Target: DUF1896 domain-containing protein, from Bacteroidales.

Target sequence: MTEKEEERTEDLNYYRLNLISMLKSSYPEFLDDEEFISNRSQEAAEAFEDAVRSGSNYLDASAEANRTLYAGLGFSKFDTIFAVLTEEFTKELEEEQFRPFALKMMPVCEDVFAKYELHENFEDSPEYDALYTEITGRIVTYIEDNGIDL

Starting minibinder sequence: MSKNLIRAVIRDAVEEGQISRELARQMEEALETIGEAEELAEALERILEKAGGYSHVFEHHLHRALKRFARASR

Folding the sequences together gives this model.
């Protein structure tokens, strides 16, 4: 393996791991999409190299690569559910249960999310508090009907 | 509005290896002593600046949690 091939492999692996980390944290619905992960990681590595080739310093090239890596992911439904659980369900859930239960609530809350136009700045809108309250209520109803069942 | 989201973000970051336990300890101490949202955000930013070695995923979640806390405190 040449030095250039080894360097390209390390760059691609770096962006792949960063993308997977973000998806695990906030967009778990994309974790099984290997084609998306591979294509986006490659695009980010190419964006970094293109920026360097065009004269950008390391910080600016990294910013371009990260913008490319995370482009179009949008509003995070998972982050919203996770926030609700950590604030409103501390008596029902132990700390290690928040993330597994948030994953379980993704399909349960889908109809609530569908009622809103979830643009990427939605958390700053006045409608966010209504969404938050509805998600809370849906999870209460779920727990009443089904228990935690983790 | 409570600081529970911020604590959960810190705990998850330690579990995922995104920050050290020592960094988490310093941030949790700030959470316990500082009630005002602006003052808390400034303290946590100084702690992060001095520490280095943390992921931008953690930084993203921390800033979001702090923004939510500040909004709820108005």
């Amino acid at each position: 393996m040449t030095e250039k091939e080894e360097e390209r492999t390390e760059d691609l692996n770096y962006y792949r791991l960063n993308l997977i980390s973000m998806l695990k944290s906030s967009y778990p619905e994309f974790l099984d999409d290997e084609e998306f992960i591979s294509n986006r990681s490659q695009e980010a590595a190419e964006a970094f190299e293109d920026a360097v080739r065009s004269g950008s310093n390391y910080l600016d090239a990294s910013a371009e690569a990260n913008r490319t890596l995370y482009a179009g992911l949008g509003f995070s439904k998972f982050d919203t559910i996770f926030a609700v659980l950590t604030e409103e369900f501390t008596k029902e859930l132990e700390e290690e249960q928040f993330r597994p239960f948030a994953l379980k609530m993704m399909p349960v809350c889908e109809d609530v999310f569908a009622k809103y136009e979830l643009h990427e700045n939605f958390e700053d809108s006045p409608e966010y508090d209504a969404l938050y309250t509805e998600i809370t209520g849906r999870i209460v109803t779920y727990i009443e009907d089904n228990g935690i069942d983790l | 509005m409570s600081k529970n989201l911020i604590r959960a973000v810190i705990r998850d970051a330690v579990e995922e290896g995104q920050i050290s336990r020592e960094l988490a300890r310093q941030m949790e101490e700030a959470l316990e002593t500082i009630g005002e949202a602006e003052e808390l955000a400034e303290a946590l930013e100084r702690i992060l600046e001095k520490a280095g070695g943390y992921s931008h995923v953690f930084e993203h979640h921390l800033h979001r949690a702090l923004k939510r806390f500040a909004r709820a405190s108005r």

Every structure and binding outcome here is a prediction, and nothing has been measured.

## Mutant 1: R11V

What does R11V, which swaps a long cationic side chain for a short hydrophobic one, do in the binder's first helix?

Result: Predicted affinity is about the same, and the parent sequence stays. The binder's Arg11 forms salt bridges with the target's Glu95 and Glu96 and a hydrogen bond to the Glu95 backbone, whereas valine only grazes Glu95. These charge pairs seem to add little, perhaps because water competes for them.

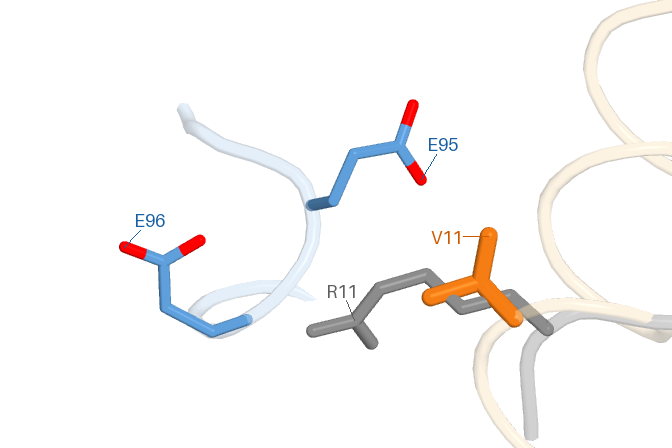
R11V beside target Glu95 and Glu96, with the old side chain gray, the new one orange and target residues blue. Only one of the repeated predictions is pictured each time, with dashes for its possible hydrogen bonds; the text goes by what most predictions agree on, which may be fewer bonds.

## Mutant 2: A8P

How does the first helix respond to a proline, introduced by A8P?

Result: The calculation is essentially indifferent, and Ala8 is kept. Alanine rests against the target's Phe82 and Thr86, while proline makes no lasting contact, and the binder's Leu5 loses its packing too. Meanwhile binder His60 gains hydrogen bonds to target Ser26 and Asp79, which may offset the losses.

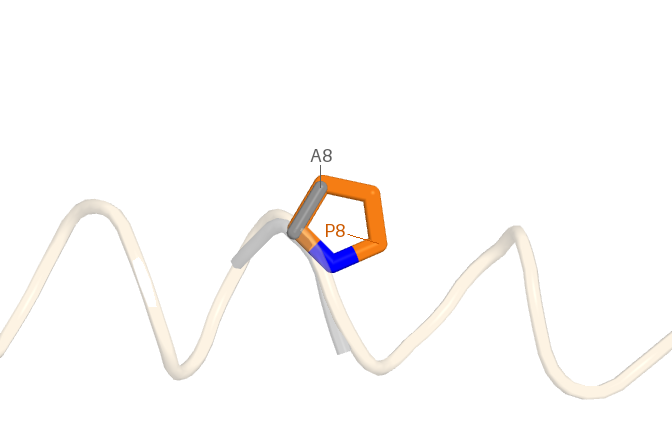
A8P, with the old binder laid onto the new pose and no target residue near enough to draw.

## Mutant 3: L5E

What happens when L5E places a negative charge early in the first helix?

Result: Predicted affinity is lower, so the mutation is dropped. In the parent sequence, Leu5 lies against the target's Phe82 and Ala83, and its backbone hydrogen-bonds to Glu87. The mutant cannot be placed reliably on the target. A carboxylate is probably a poor match for this nonpolar patch, especially with the acidic Glu87 nearby.

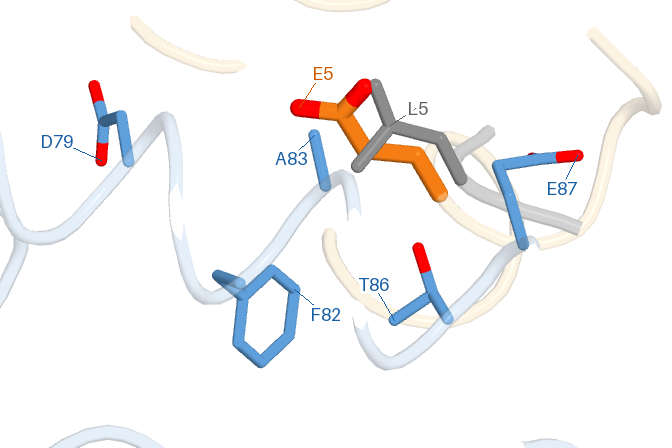
L5E among target Asp79, Phe82, Ala83, Thr86 and Glu87.

## Mutant 4: S2W/L5M

How does S2W/L5M fare, with tryptophan in the binder's opening loop and a different hydrophobic residue at position 5?

Result: The pair is strongly disfavored by the calculation and is set aside. The original Ser2 only brushes the target's Glu87, while Leu5 covers Phe82 and Ala83. No dependable binding geometry emerges for the mutant. Either the bulk of tryptophan or the altered shape of methionine could be responsible.

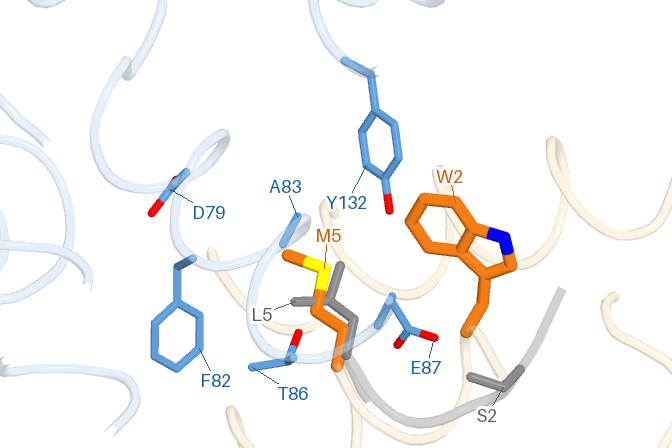
S2W/L5M near target residues including Phe82, Ala83, Glu87 and Tyr132.

## Mutant 5: M1P

Does M1P, at the very start of the binder, make a difference?

Result: It is predicted to strengthen binding, and this mutant becomes the parent sequence. Neither methionine nor proline touches the target consistently, so direct contacts do not explain the gain. Farther away, binder Arg64 gains a hydrogen bond to target Tyr27, and binder Arg71 replaces Arg64 as the salt-bridge partner of target Glu123.

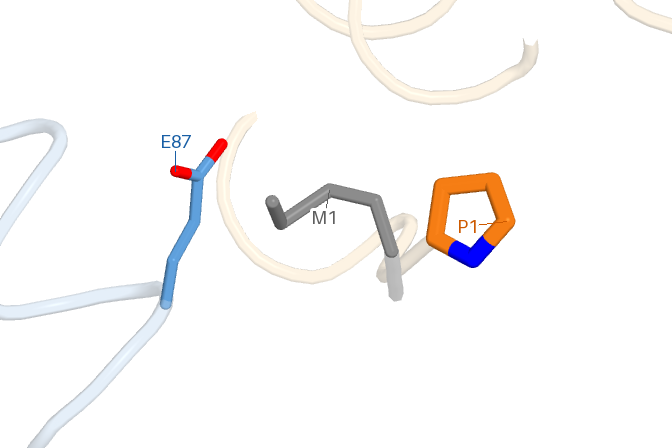
M1P shown with target Glu87.

## Mutant 6: L5D/R11N/V57S

What follows when L5D/R11N/V57S puts small polar side chains into the first and fourth helices?

Result: Predicted affinity is much lower, and the parent sequence stands. Before the change, binder Leu5 contacts target Phe82 and Ala83, binder Arg11 pairs with target Glu95, and binder Val57 sits against target Ser21 and Met22. Afterward, the binder's position is uncertain. Given L5E, another acid at position 5 is a likely culprit, although the other mutations may contribute.

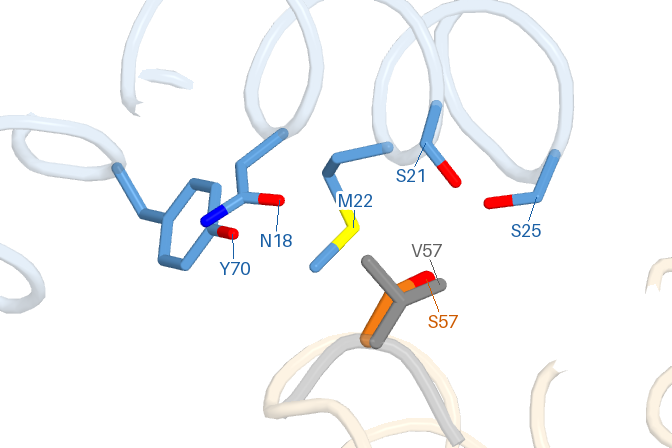
V57S laid onto the earlier design's pose, near target Asn18, Ser21, Met22, Ser25 and Tyr70.

## Mutant 7: H60N/R64L/R68Q

What is the effect of H60N/R64L/R68Q, which reduces positive charge along the fourth helix?

Result: The combination is predicted to weaken binding greatly and is discarded. In the parent sequence, His60 leans on the target's Met22. Binder Arg64 bonds to target Tyr27 and Asp79, while binder Arg68 meets target Ala83 and Tyr132 and pairs with Glu87. The mutant has no trustworthy docked arrangement. Removing arginines that face an acidic surface is a plausible cause, but no single mutation is isolated.

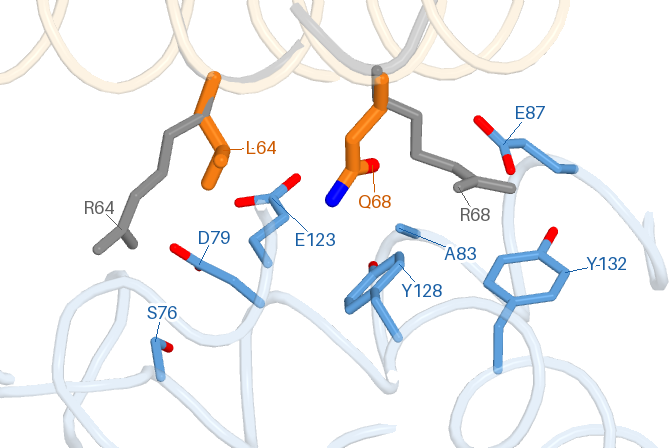
R64L/R68Q laid onto the earlier design's pose, with target residues including Asp79, Glu87, Glu123 and Tyr132.

## Mutant 8: D12N

Does it matter if D12N turns an acid in the first helix into its neutral amide?

Result: Predicted affinity hardly moves, and the mutation is not adopted here. Aspartate and asparagine both merely skim the target's Phe82, so there appears to be little to gain or lose. Binder Arg64 gives up its hydrogen bond to target Tyr27 without an evident penalty.

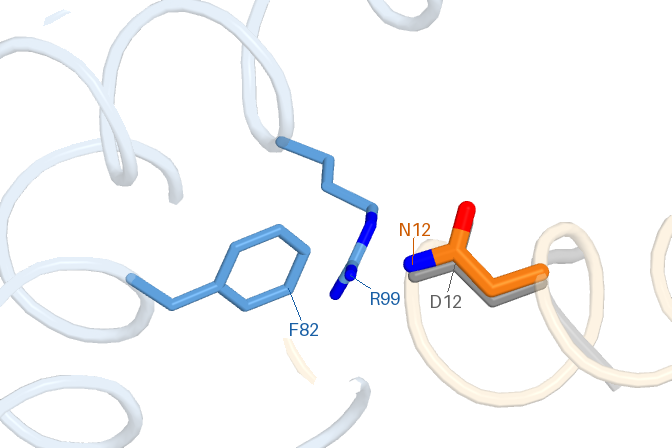
D12N near target Phe82 and Arg99.

## Mutant 9: H61N

How does H61N, replacing a ring with a smaller amide in the fourth helix, affect the design?

Result: The calculation favors it, and Asn61 joins the parent sequence. Histidine hydrogen-bonds to the target's Ser25 and Ser26 and presses against Ser25, whereas asparagine keeps only the Ser25 hydrogen bond. A compact amide may suit this polar spot, but the contacts alone do not account for the improvement.

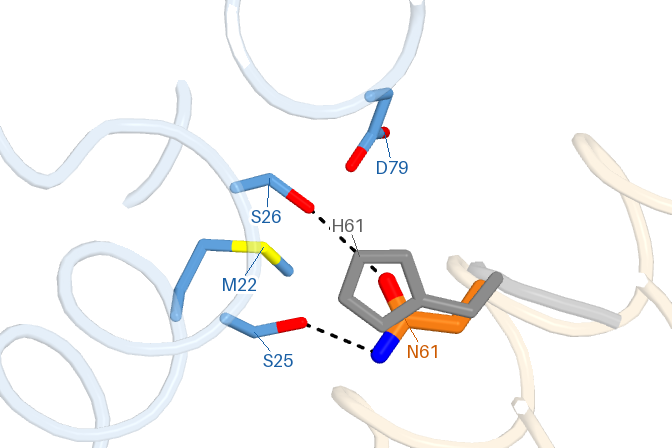
H61N with target Met22, Ser25, Ser26 and Asp79.

## Mutant 10: D12N/H56Q/H60R

What comes of D12N/H56Q/H60R, which revisits position 12 and replaces two histidines in the fourth helix?

Result: Predicted affinity is higher, and all three mutations are carried forward. Like histidine, binder Arg60 lies against target Met22, but it also reaches Ser26 and Tyr27 with hydrogen bonds and Asp79 with a salt bridge. Binder Gln56 keeps the packing against target Asn66 and adds a hydrogen bond. Asn12 gives up the salt bridge that Asp12 makes to target Arg99 in this parent. Arginine's reach and charge look useful, though this mutant alone cannot apportion the credit.

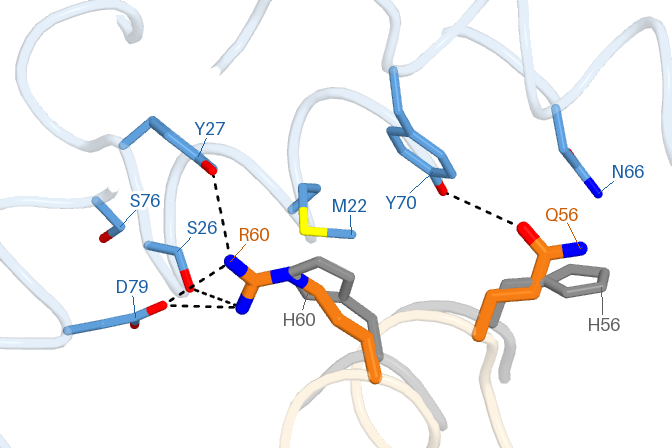
H56Q/H60R among target residues including Met22, Ser26, Tyr27, Asn66 and Asp79.

## Mutant 11: R60P/R64I/K67R

How does the fourth helix take R60P/R64I/K67R?

Result: The calculation heavily disfavors this mutant, leaving the parent sequence in place. In the parent, Arg60 and Arg64 both pair with the target's Asp79, Arg64 also engages target Glu123, and Lys67 pairs with target Asp124. The mutant yields no convincing complex. It removes the charges facing Asp79, and proline may distort the helix, so the conservative K67R seems the least likely cause.

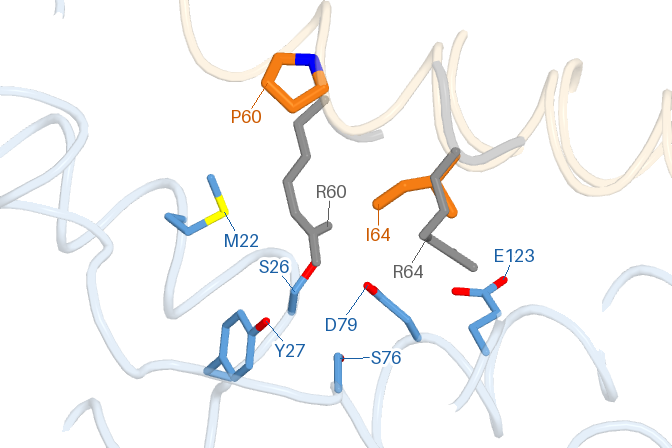
R60P/R64I laid onto the earlier design's pose, near target residues including Met22, Asp79 and Glu123.

## Mutant 12: L5I

What changes when L5I exchanges the first helix's Leu5 for its isomer?

Result: Predicted affinity is far lower, and leucine is retained. Isoleucine still touches the target's Ala83 but no longer packs against Phe82, and new contacts from binder Arg68 do not make up the difference. Because isoleucine branches closer to the backbone, this suggests that the site selects for shape as well as hydrophobicity.

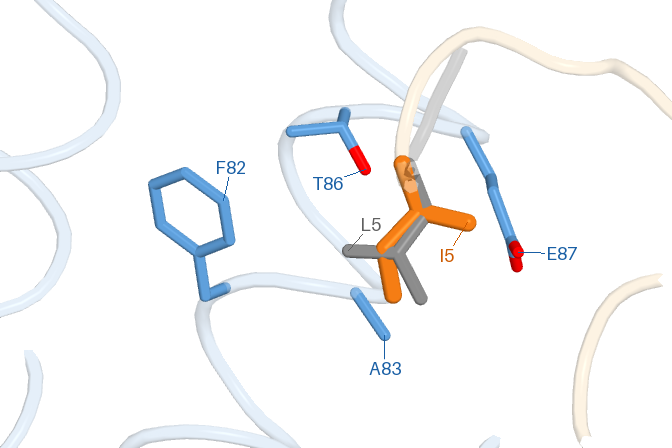
L5I beside target Phe82, Ala83, Thr86 and Glu87.

## Mutant 13: R60H

What happens if R60H restores the original histidine while the binder keeps Asn12 and Gln56?

Result: The reversion is predicted to weaken binding sharply, so Arg60 stays. Histidine preserves the contact with target Met22 but loses the bonds to Ser26, Tyr27 and Asp79. Binder Arg64 also loses packing and its salt bridge to target Glu123. This single mutation isolates position 60 and supports arginine as a major source of the gain in mutant 10.

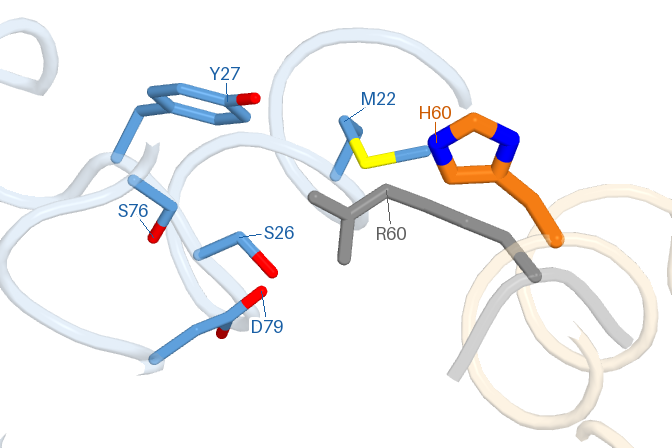
R60H with target Met22, Ser26, Tyr27, Ser76 and Asp79.

## Mutant 14: S2N/E16D

How does S2N/E16D, with an amide in the opening loop and a shorter acid in the first helix, compare with its parent?

Result: It is favored by the calculation and becomes the parent sequence. Where Ser2 has no stable partner, Asn2 hydrogen-bonds to the backbone of target Glu87. Binder Glu16 scarcely reaches target Lys24, whereas Asp16 forms a salt bridge with target Arg99, against which binder Asn12 now settles. Either mutation, or both, could supply the benefit.

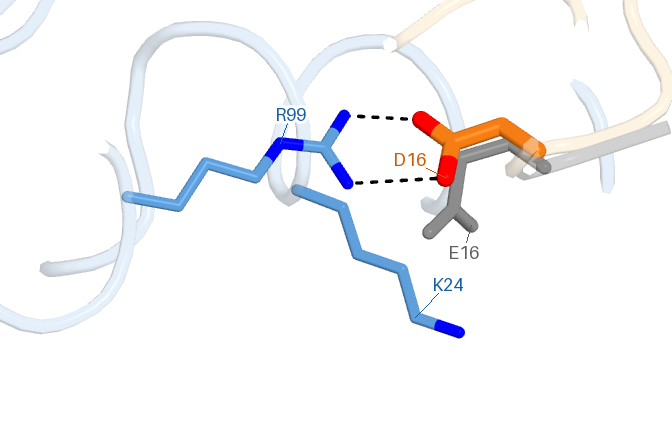
E16D with target Lys24 and Arg99.

## Mutant 15: R60K/R71K

What does R60K/R71K do by exchanging arginines for lysines in the fourth helix?

Result: Predicted affinity is lower, and both arginines are kept. Binder Lys60 retains contacts with target Met22, Ser26 and Asp79 but misses Tyr27. At binder position 71, bonds to the target's Glu123 backbone and Asp124 give way to a salt bridge with Asp129. Binder Arg64 also loses its pairing with Asp79. Arginine's broader hydrogen-bonding group may matter beyond its charge, at one position or both.

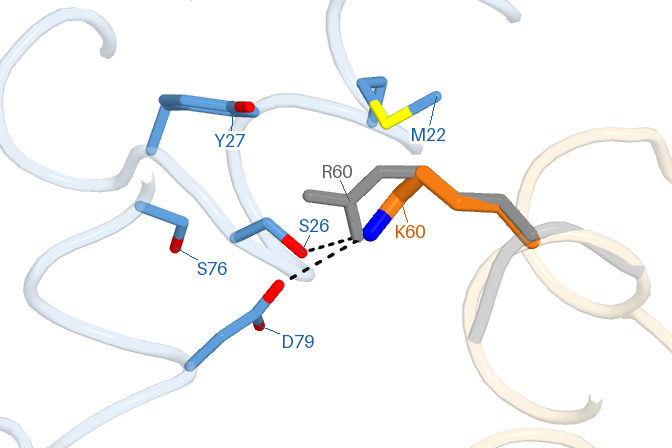
R60K among target Met22, Ser26, Tyr27, Ser76 and Asp79.

## Mutant 16: A72E

Does A72E, which adds an acid near the end of the fourth helix, shift the prediction?

Result: Predicted binding is essentially unchanged, as is the parent sequence. Alanine makes no persistent contact, while glutamate comes close to the target's similarly charged Asp129. Any repulsion appears small, possibly because water screens it at the edge of the interface.

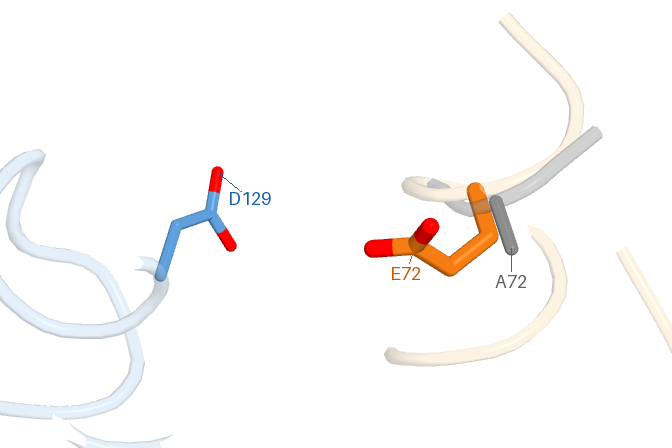
A72E near target Asp129.

## Mutant 17: N2H/A8V

What is the outcome of N2H/A8V, which enlarges side chains in the opening loop and first helix?

Result: The pair is predicted to weaken binding and is not kept. Binder Val8 adds target Glu95 and Phe98 to alanine's contacts with Phe82 and Thr86. However, binder His2 loses asparagine's hydrogen bond to the target's Glu87 backbone, and binder Asn12 and Asp16 let go of target Arg99. Extra bulk may shift the helix, though the effects of the two mutations cannot be separated.

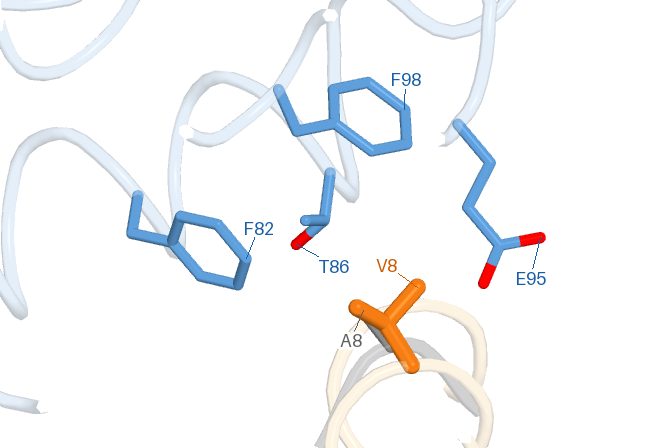
A8V with target Phe82, Thr86, Glu95 and Phe98.

## What this target wants from a binder

The best design overall is mutant 14, which carries M1P/S2N/D12N/E16D/H56Q/H60R/H61N and has a far higher predicted affinity than the starting sequence.

Final sequence: PNKNLIRAVIRNAVEDGQISRELARQMEEALETIGEAEELAEALERILEKAGGYSQVFERNLHRALKRFARASR

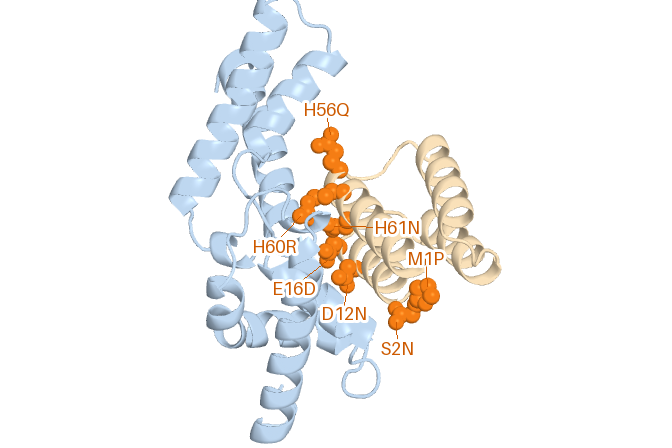
The final complex, with the target pale blue, the binder pale orange and side chains that differ from the start as orange spheres.

The predictions favor a precisely shaped hydrophobic contact on the binder's first helix. Position 5 needs leucine against target Phe82 and Ala83, with even isoleucine falling well short. Beside it, a small alanine at position 8 suffices.

On the fourth helix, they favor long cationic side chains facing the target's acids. The clearest case is Arg60, which spans target Met22, Ser26, Tyr27 and Asp79. Binder Arg64, Lys67, Arg68 and Arg71 extend the pairing across target Asp79, Glu87, Glu123 and Asp124, although their support comes only from combined mutations. The same caveat applies to the hydrophobic Val57 against target Ser21 and Met22.

Around these anchors, the calculation prefers binder Asn61 facing target Ser25. Binder Asn2, Asp16 and Gln56 add polar bonds as parts of favored combinations, and Pro1 helps for no evident structural reason. Positions 11, 12 and 72 tolerate the single substitutions tried.

The predictions argue against putting an acid at position 5, shortening Arg60 to histidine, stripping charge from the fourth helix, or replacing Arg60 and Arg71 together with lysine. They also caution against judging a mutation by added contacts alone.